# Fitting a minibinder to an aromatic surface

How does a small protein grip a surface made largely of phenylalanine? Aromatic rings offer plenty of greasy area to bury, but little of the directional chemistry that fixes a partner in one orientation. That was the problem posed by our target, an MD-2-related lipid-recognition domain-containing protein from Chironomidae.

Target sequence: MQKSLGVLILLALFHNGSCILTKMACRTSGNGTCVDPFCFVTPVNEKSNAANFGCGKLTRPLNKVQVKQQFYFKFFQSYIPFNIFPEVEWCSFVKNPNPFSYFNGIVNALKEKVPGFVHQCPYSGTDLQVKNLILVTSDLALWITGEYKLIYTIYDDIDPKILEVSARGIIKRN

Starting binder, 69 residues: SAFFFFMFGSKEGARQFLRFVRERLDEEKEYLEENADEDGDDDEYEEYAEEIEEFEEAFDEFEELLNAL

Co-folded model of the target and the binder:
């Protein structure tokens, strides 16, 4: 920066906050596309946890794959839908991003924070692995203080649930 | 339901969501008021009232942010 860092600090103070992940879980169809699925949270500091999720191995290359995003806001005893459950074909999106997509935040966070993860298809072998991802509110467009449940489902024409990653977290403004 | 039609990611969609949850919060406030005289479990009543207040504050913060955009 000083200029670049100053701008980032100002934006963080105005629109950013912390995303404290509390739980993560993975589910698959059991059809064998995703071998050794993993989802877990690791501590980083007192107010930040890192997300870890993926497949130990993909048993075939993925050349066309859908990603569905389901965000829920906890309102008293209920999780109410927070977005319209958008989905995107990942391979096309990475190649030609839509600047107005709900997926830009998470894709930009992955590009910045998990080097090499975002690339043109196919995804094969150990390509579907994300480790030590620390998110902030702007990465997910979560602007209301509160508790959330976040579900990302990855699927294609062959396997209706290659990997479902669910996470719970608390969003606080600074 | 109706909030599935929110375009949250736009200012208008976010305001529609905010209106929906504030209306639901008003229903919770009415329920709290109706049960104020029971005094069956002060800790549970107080936790519920605090939760309502916390949501009110969160929605106010969000509205301030939306108005600044």
């Amino acid at each position: 920066m000083q200029k670049s860092l100053g701008v980032l600090i100002l934006l963080a103070l105005f629109h950013n906050g912390s995303c404290i992940l509390t739980k993560m879980a993975c589910r698959t169809s059991g059809n064998g596309t995703c071998v050794d699925p993993f989802c877990f949270v690791t501590p980083v500091n007192e107010k930040s946890n890192a997300a870890n999720f993926g497949c130990g191995k993909l048993t075939r290359p993925l050349n066309k794959v859908q990603v569905k995003q389901q965000f829920y806001f906890k309102f008293f005893q209920s999780y109410i839908p927070f977005n319209i459950f958008p989905e995107v074909e990942w391979c096309s999106f990475v190649k030609n991003p839509n600047p107005f997509s709900y997926f830009n935040g998470i894709v930009n966070a992955l590009k910045e924070k998990v080097p090499g993860f975002v690339h043109q298809c196919p995804y094969s072998g150990t390509d579907l692995q994300v480790k030590n991802l620390i998110l902030v509110t702007s990465d997910l467009a979560l602007w209301i203080t509160g508790e959330y449940k976040l579900i990302y489902t990855i699927y294609d024409d062959i396997d209706p649930k290659i990997l479902e990653v669910s996470a719970r977290g608390i969003i606080k403004r600074n | 339901s109706a909030f599935f039609f929110f375009m949250f990611g736009s200012k208008e969609g976010a305001r529609q969501f905010l209106r929906f949850v504030r209306e639901r919060l008003d229903e919770e406030k009415e329920y709290l008021e109706e049960n104020a005289d029971e005094d069956g479990d002060d800790d549970e009543y107080e936790e519920y009232a605090e939760e309502i207040e916390e949501f009110e504050e969160a929605f106010d913060e969000f509205e301030e942010l939306l108005n600044a955009l």

The structures were computed, and every effect on binding came from a model's assessment of the interface rather than from measurement.

The binder's two helices lay across target strand residues F73, F75 and I80 and loop residues F76, F82, W143, I144 and T145. Each candidate was built from and compared with the reference, the best design up to that point.

## 1. F4->K and M7->Q

Predicted binding by the F4->K, M7->Q variant surpassed that of the starting design. In the binder's N-terminal loop, F4 had made no steady contact and M7 had only grazed target Y102. Now the pose shifted: K4 rested on target L142, while Q7 lay against target F71, F82 and W143, hydrogen bonding to W143 and the L142 backbone. Binder F3, F5 and F6 gained contacts too. The glutamine amide may have anchored the loop, though neither change was tested alone. Both were carried forward in the new reference.

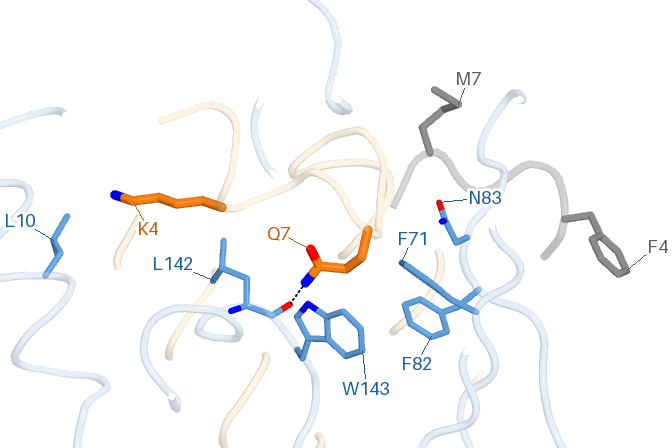
M7->Q and F4->K near target F71, F82, L142 and W143, with the old binder overlaid on the new pose, old side chains gray, new ones orange and target residues blue. Each close-up shows one of several predicted models, with close polar atoms joined by dashes; the discussion ignores those that don't recur across predictions.

## 2. E51->K and F59->L

In the model, E51->K with F59->L seemed highly unfavorable to binding. On the binder's second helix, E51 had touched target F76, and F59 had bridged target F73, F75 and I144. The variant could not be placed reliably. Leucine may have been too small to span that patch, but the charge reversal could also have mattered.

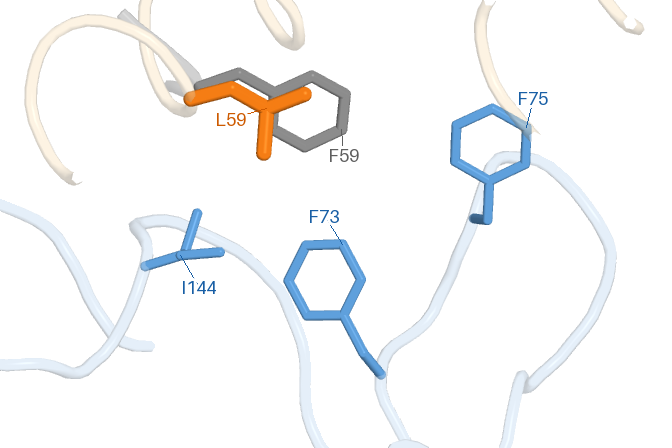
F59->L beside target F73, F75 and I144.

## 3. F8->V and E61->Y

Consider F8->V with E61->Y: predicted affinity fell far below the reference's. Binder F8, in the loop, had rested on target F82, while binder E61 had hydrogen bonded to target T145 and lain against R173. No dependable pose emerged. Losing either a ring contact or a carboxylate beside an arginine could have been costly.

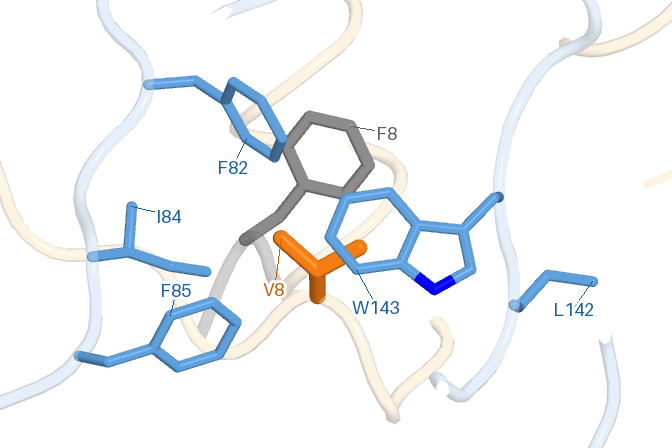
F8->V near target F82, L142 and W143.

## 4. E28->Y and L65->V

The computed binding call for E28->Y with L65->V was a loss. On the binder's first helix, E28 had touched target F75 and F76, whereas tyrosine kept only F76. On the second, L65 had met target R173, whereas the shorter valine merely brushed target L142. Binder F59 also lost target F75, and binder L69 lost L142, suggesting a loosened second helix.

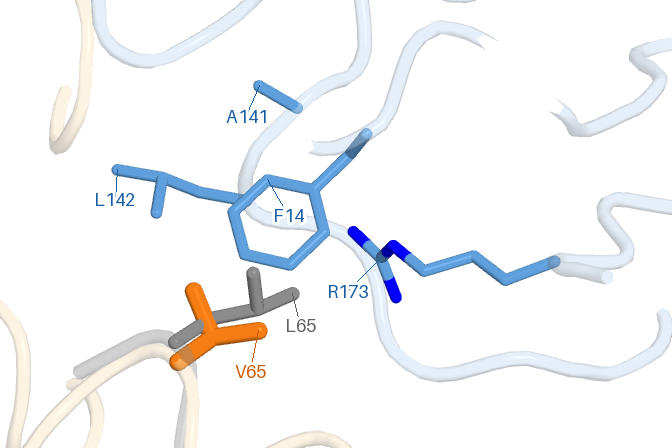
L65->V near target F14, L142 and R173.

## 5. F17->Y and F59->L

For the F17->Y, F59->L variant, we expected much weaker binding than the reference's. Binder F17, on the first helix, had nestled among target F73, I80, F82 and I144, and binder F59 had shared F73 and I144. The new arrangement was uncertain. A hydroxyl might have been unwelcome among those nonpolar groups, but F59->L had already accompanied a steep drop and might have sufficed.

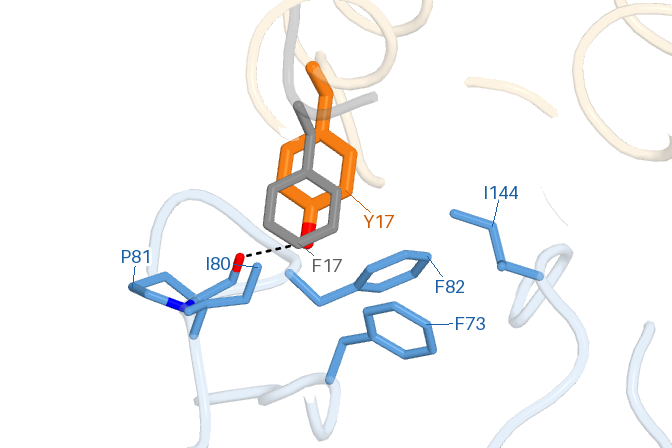
F17->Y among target F73, I80, F82 and I144.

## 6. F17->V and F55->H

Modelled binding with F17->V and F55->H trailed the reference's by a wide margin. Valine retained only target F82 from F17's cluster, and binder F20 lost target I80. On the second helix, F55 had touched target F73, F75 and F76; histidine gave up F76 but hydrogen bonded to the target K74 backbone. That bond apparently could not offset the lost hydrophobic contact.

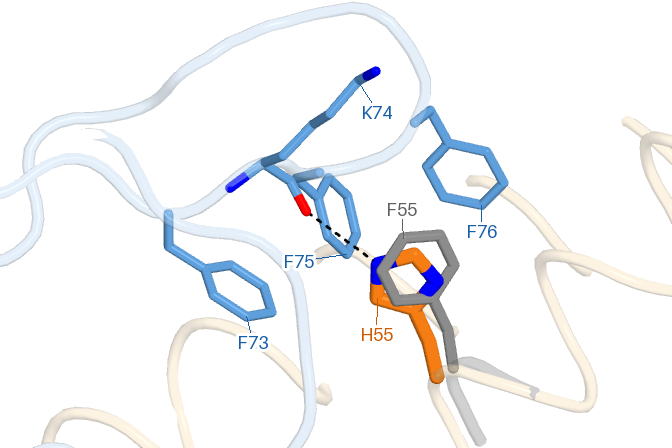
F55->H beside target F73, K74, F75 and F76.

## 7. F3->V and K4->W

Placed in the reference, F3->V and K4->W appeared unfavorable to predicted binding. Binder F3 had touched target G105 and D139, and K4 had touched target L142; both replacements only skimmed target W143. The pose moved, and binder F5, F6 and Q7 lost contacts. A new hydrogen bond from Q7 to the target L140 backbone, and binder V21 reaching target F75, evidently did not compensate.

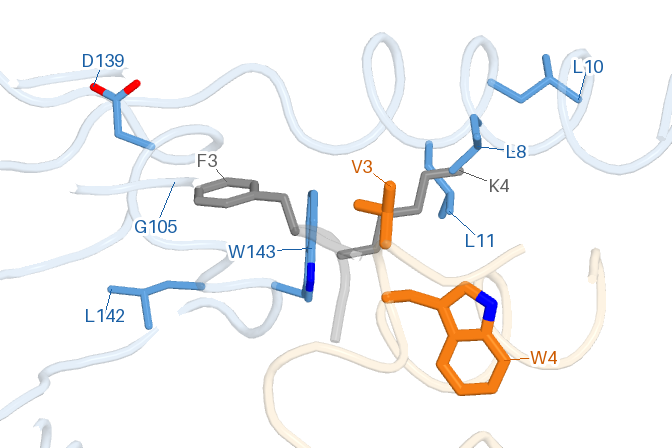
K4->W and F3->V near target G105, D139, L142 and W143.

## 8. I52->L and E61->L

Take I52->L with E61->L: computed affinity was sharply lowered, and the model found no convincing placement. Binder I52, on the second helix, had leaned on target F76. Leucine there changed only the branching, but at binder position 61 it removed the group that hydrogen bonded to target T145. That was the likelier cause, although it was not isolated.

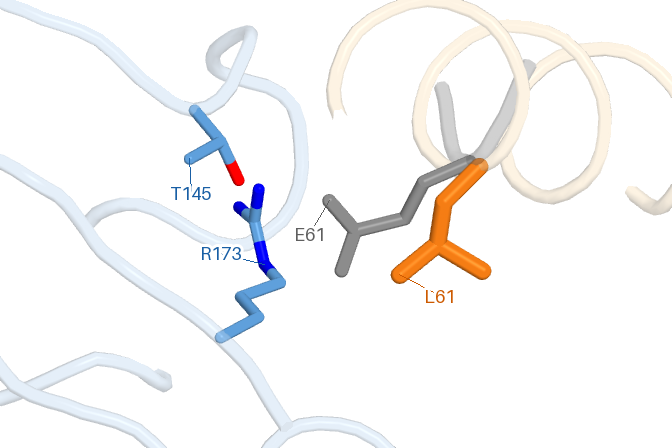
E61->L near target T145 and R173, with the variant overlaid on the earlier design's pose.

## 9. F8->Y and F55->V

The predicted verdict on F8->Y with F55->V was a large loss, with no trustworthy pose. Binder F8 had met target F82, and tyrosine preserved its ring. Valine, by contrast, probably lacked the reach that let binder F55 touch target F73, F75 and F76 together.

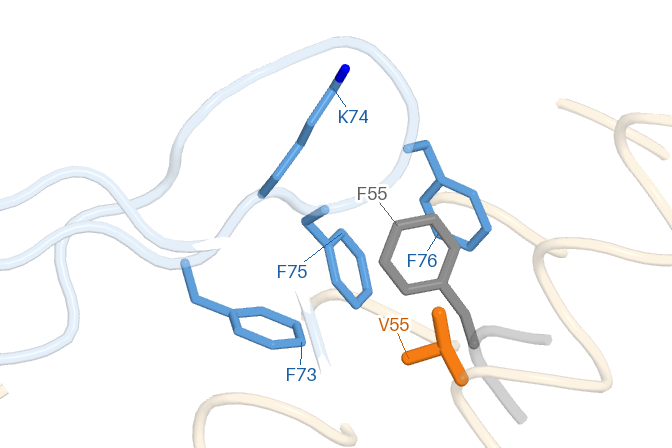
F55->V beside target F73, F75 and F76.

## 10. F59->S and L65->Y

With F59->S and L65->Y, expected binding was far weaker than the reference's, and the binder's position was unresolved. Small, polar serine could hardly have replaced a ring against target F73, F75 and I144. Tyrosine also added bulk where binder L65 had met target R173, and the two effects could not be separated.

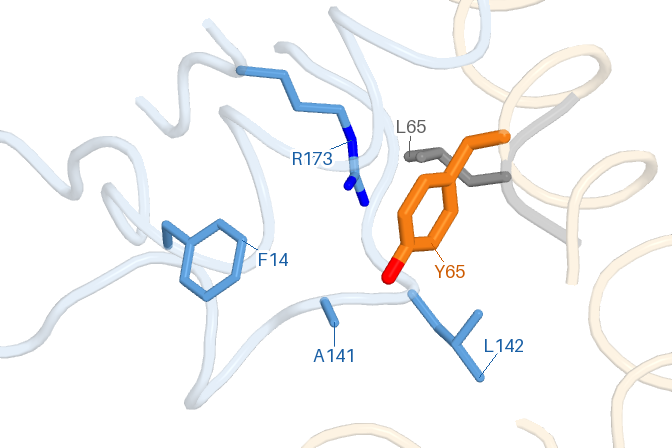
L65->Y near target F14, L142 and R173.

## 11. F8->Y and Y48->H

Predicted binding by the F8->Y, Y48->H variant resembled that of the reference, which stayed in place. Binder Y8 kept target F82 and added L142, while histidine, on the second helix, preserved Y48's contact with target F76. Binder F3 lost its contacts. Both positions seemed to accept another ring, which pointed to F55->V as the trouble in candidate 9.

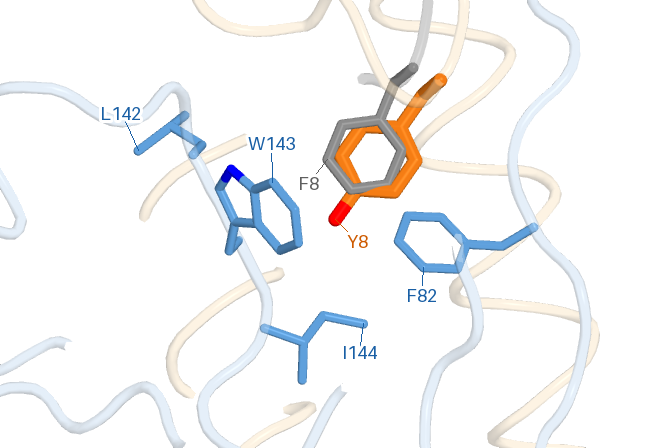
F8->Y near target F82 and L142.

## 12. R24->K and F59->M

The pairing of R24->K and F59->M looked strongly unfavorable to modelled binding and gave no reliable complex. Binder R24, on the first helix, had lain against target F75, which binder F59 also touched. Lysine kept the charge and methionine the greasiness, but each gave up a flat group, which may have mattered against the target's rings.

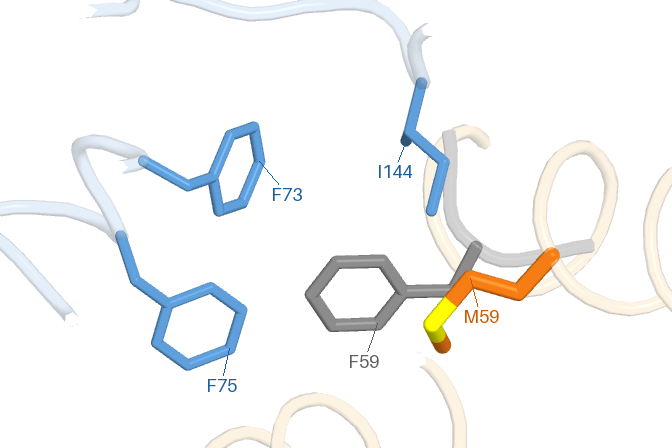
F59->M beside target F73, F75 and I144.

## 13. F55->Y and A58->F

Consider F55->Y with A58->F: predicted affinity dropped steeply, and no pose was credible. Binder F55 had faced target F73, F75 and F76, and A58, a turn along the helix, had sat against target T145. The first change added a hydroxyl; the second added a whole ring where there may have been room for little beyond a methyl.

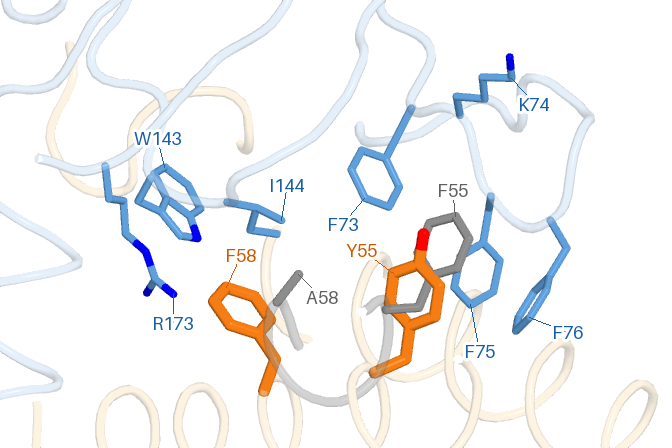
F55->Y and A58->F near target F73, F75, F76 and I144.

## 14. F17->L and L65->F

The computed call for F17->L with L65->F was a heavy loss, leaving the binding mode in doubt. Leucine may have underfilled binder F17's place among target F73, I80, F82 and I144, while phenylalanine may have fitted poorly where binder L65 met target R173. Hydrophobicity alone did not seem sufficient.

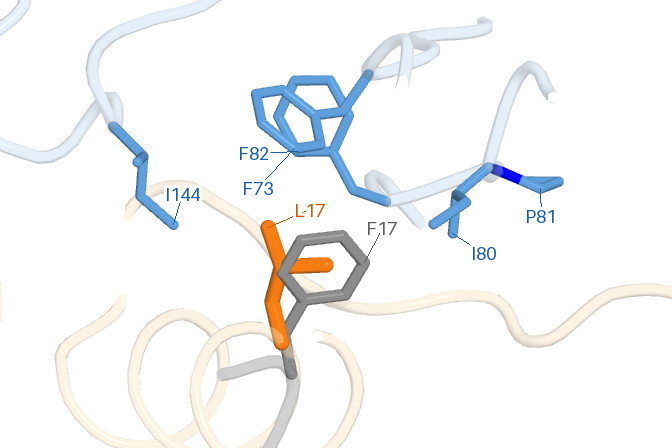
F17->L among target F73, I80, F82 and I144.

## 15. E51->M and F62->V

For E51->M with F62->V, we expected binding far below the reference's, and the model settled on no clear placement. Binder E51 had touched target F76, and F62, on the same helix, had covered target L142, W143 and I144. Shrinking that ring plausibly left a gap, although a cost from replacing E51 could not be excluded.

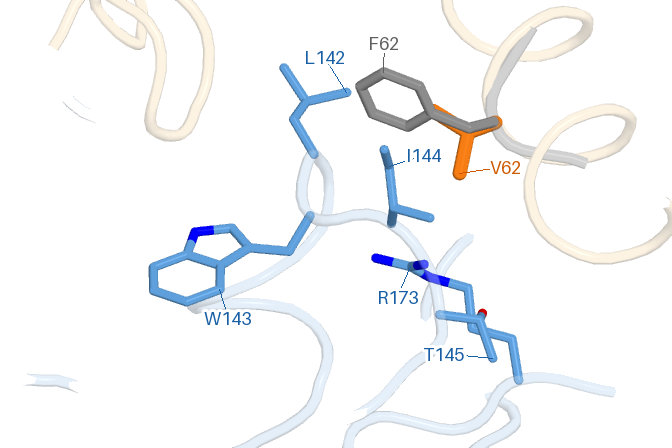
F62->V near target L142, W143 and I144, with the variant overlaid on the earlier design's pose.

## 16. V21->L and F55->Y

Predicted binding by the V21->L, F55->Y variant exceeded that of the reference. On the binder's first helix, V21 had only grazed target F75 and I80; the longer leucine reached target F73. Binder Y55 kept the contacts with target F73, F75 and F76 and added hydrogen bonds to the K74 and F76 backbone. Unlike histidine, it offered a polar group without sacrificing ring contact. The changes shared the credit and both were kept, which also cast suspicion on A58->F in candidate 13.

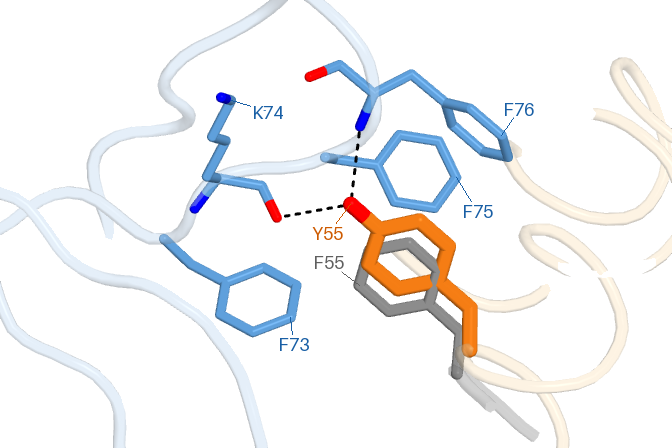
F55->Y beside target F73, K74, F75 and F76.

## What the target asked of a binder

The best design overall carried F4->K, M7->Q, V21->L and F55->Y. Its modelled interface was confident, and its predicted binding far exceeded that of the start.

Final binder: SAFKFFQFGSKEGARQFLRFLRERLDEEKEYLEENADEDGDDDEYEEYAEEIEEYEEAFDEFEELLNAL

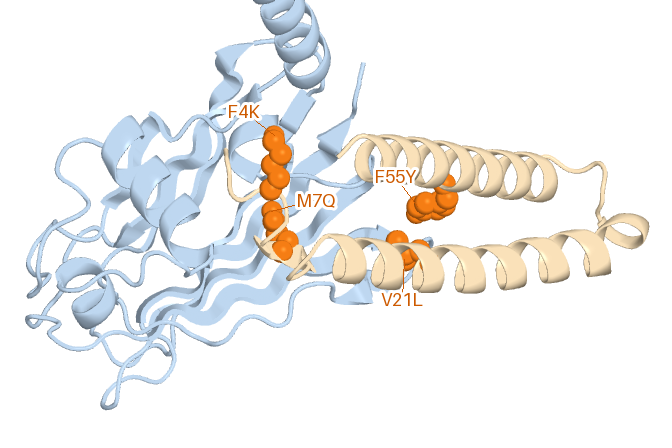
The whole final complex, target pale blue and binder pale orange, with side chains that differ from the start as orange spheres.

The predictions favored an aromatic core: binder F17 against target I80, F82 and I144, binder F59 against target F73, F75 and I144, and binder F62 against target L142, W143 and I144. They favored tyrosine at binder position 55, joining ring contact to backbone hydrogen bonds, with leucine at 21 reaching target F73.

Around that core, they favored binder E61 beside target T145 and R173, a small residue at 58, leucine at 65 and a ring at 8. Binder Q7 remained against target F71, F82 and W143, although its earlier hydrogen bonds and K4's contact were not evident in the final model.

Because changes always came in pairs, these preferences remained inferences. Within that limit, the predictions argued against shrinking the core rings, replacing E61's carboxylate or crowding position 58.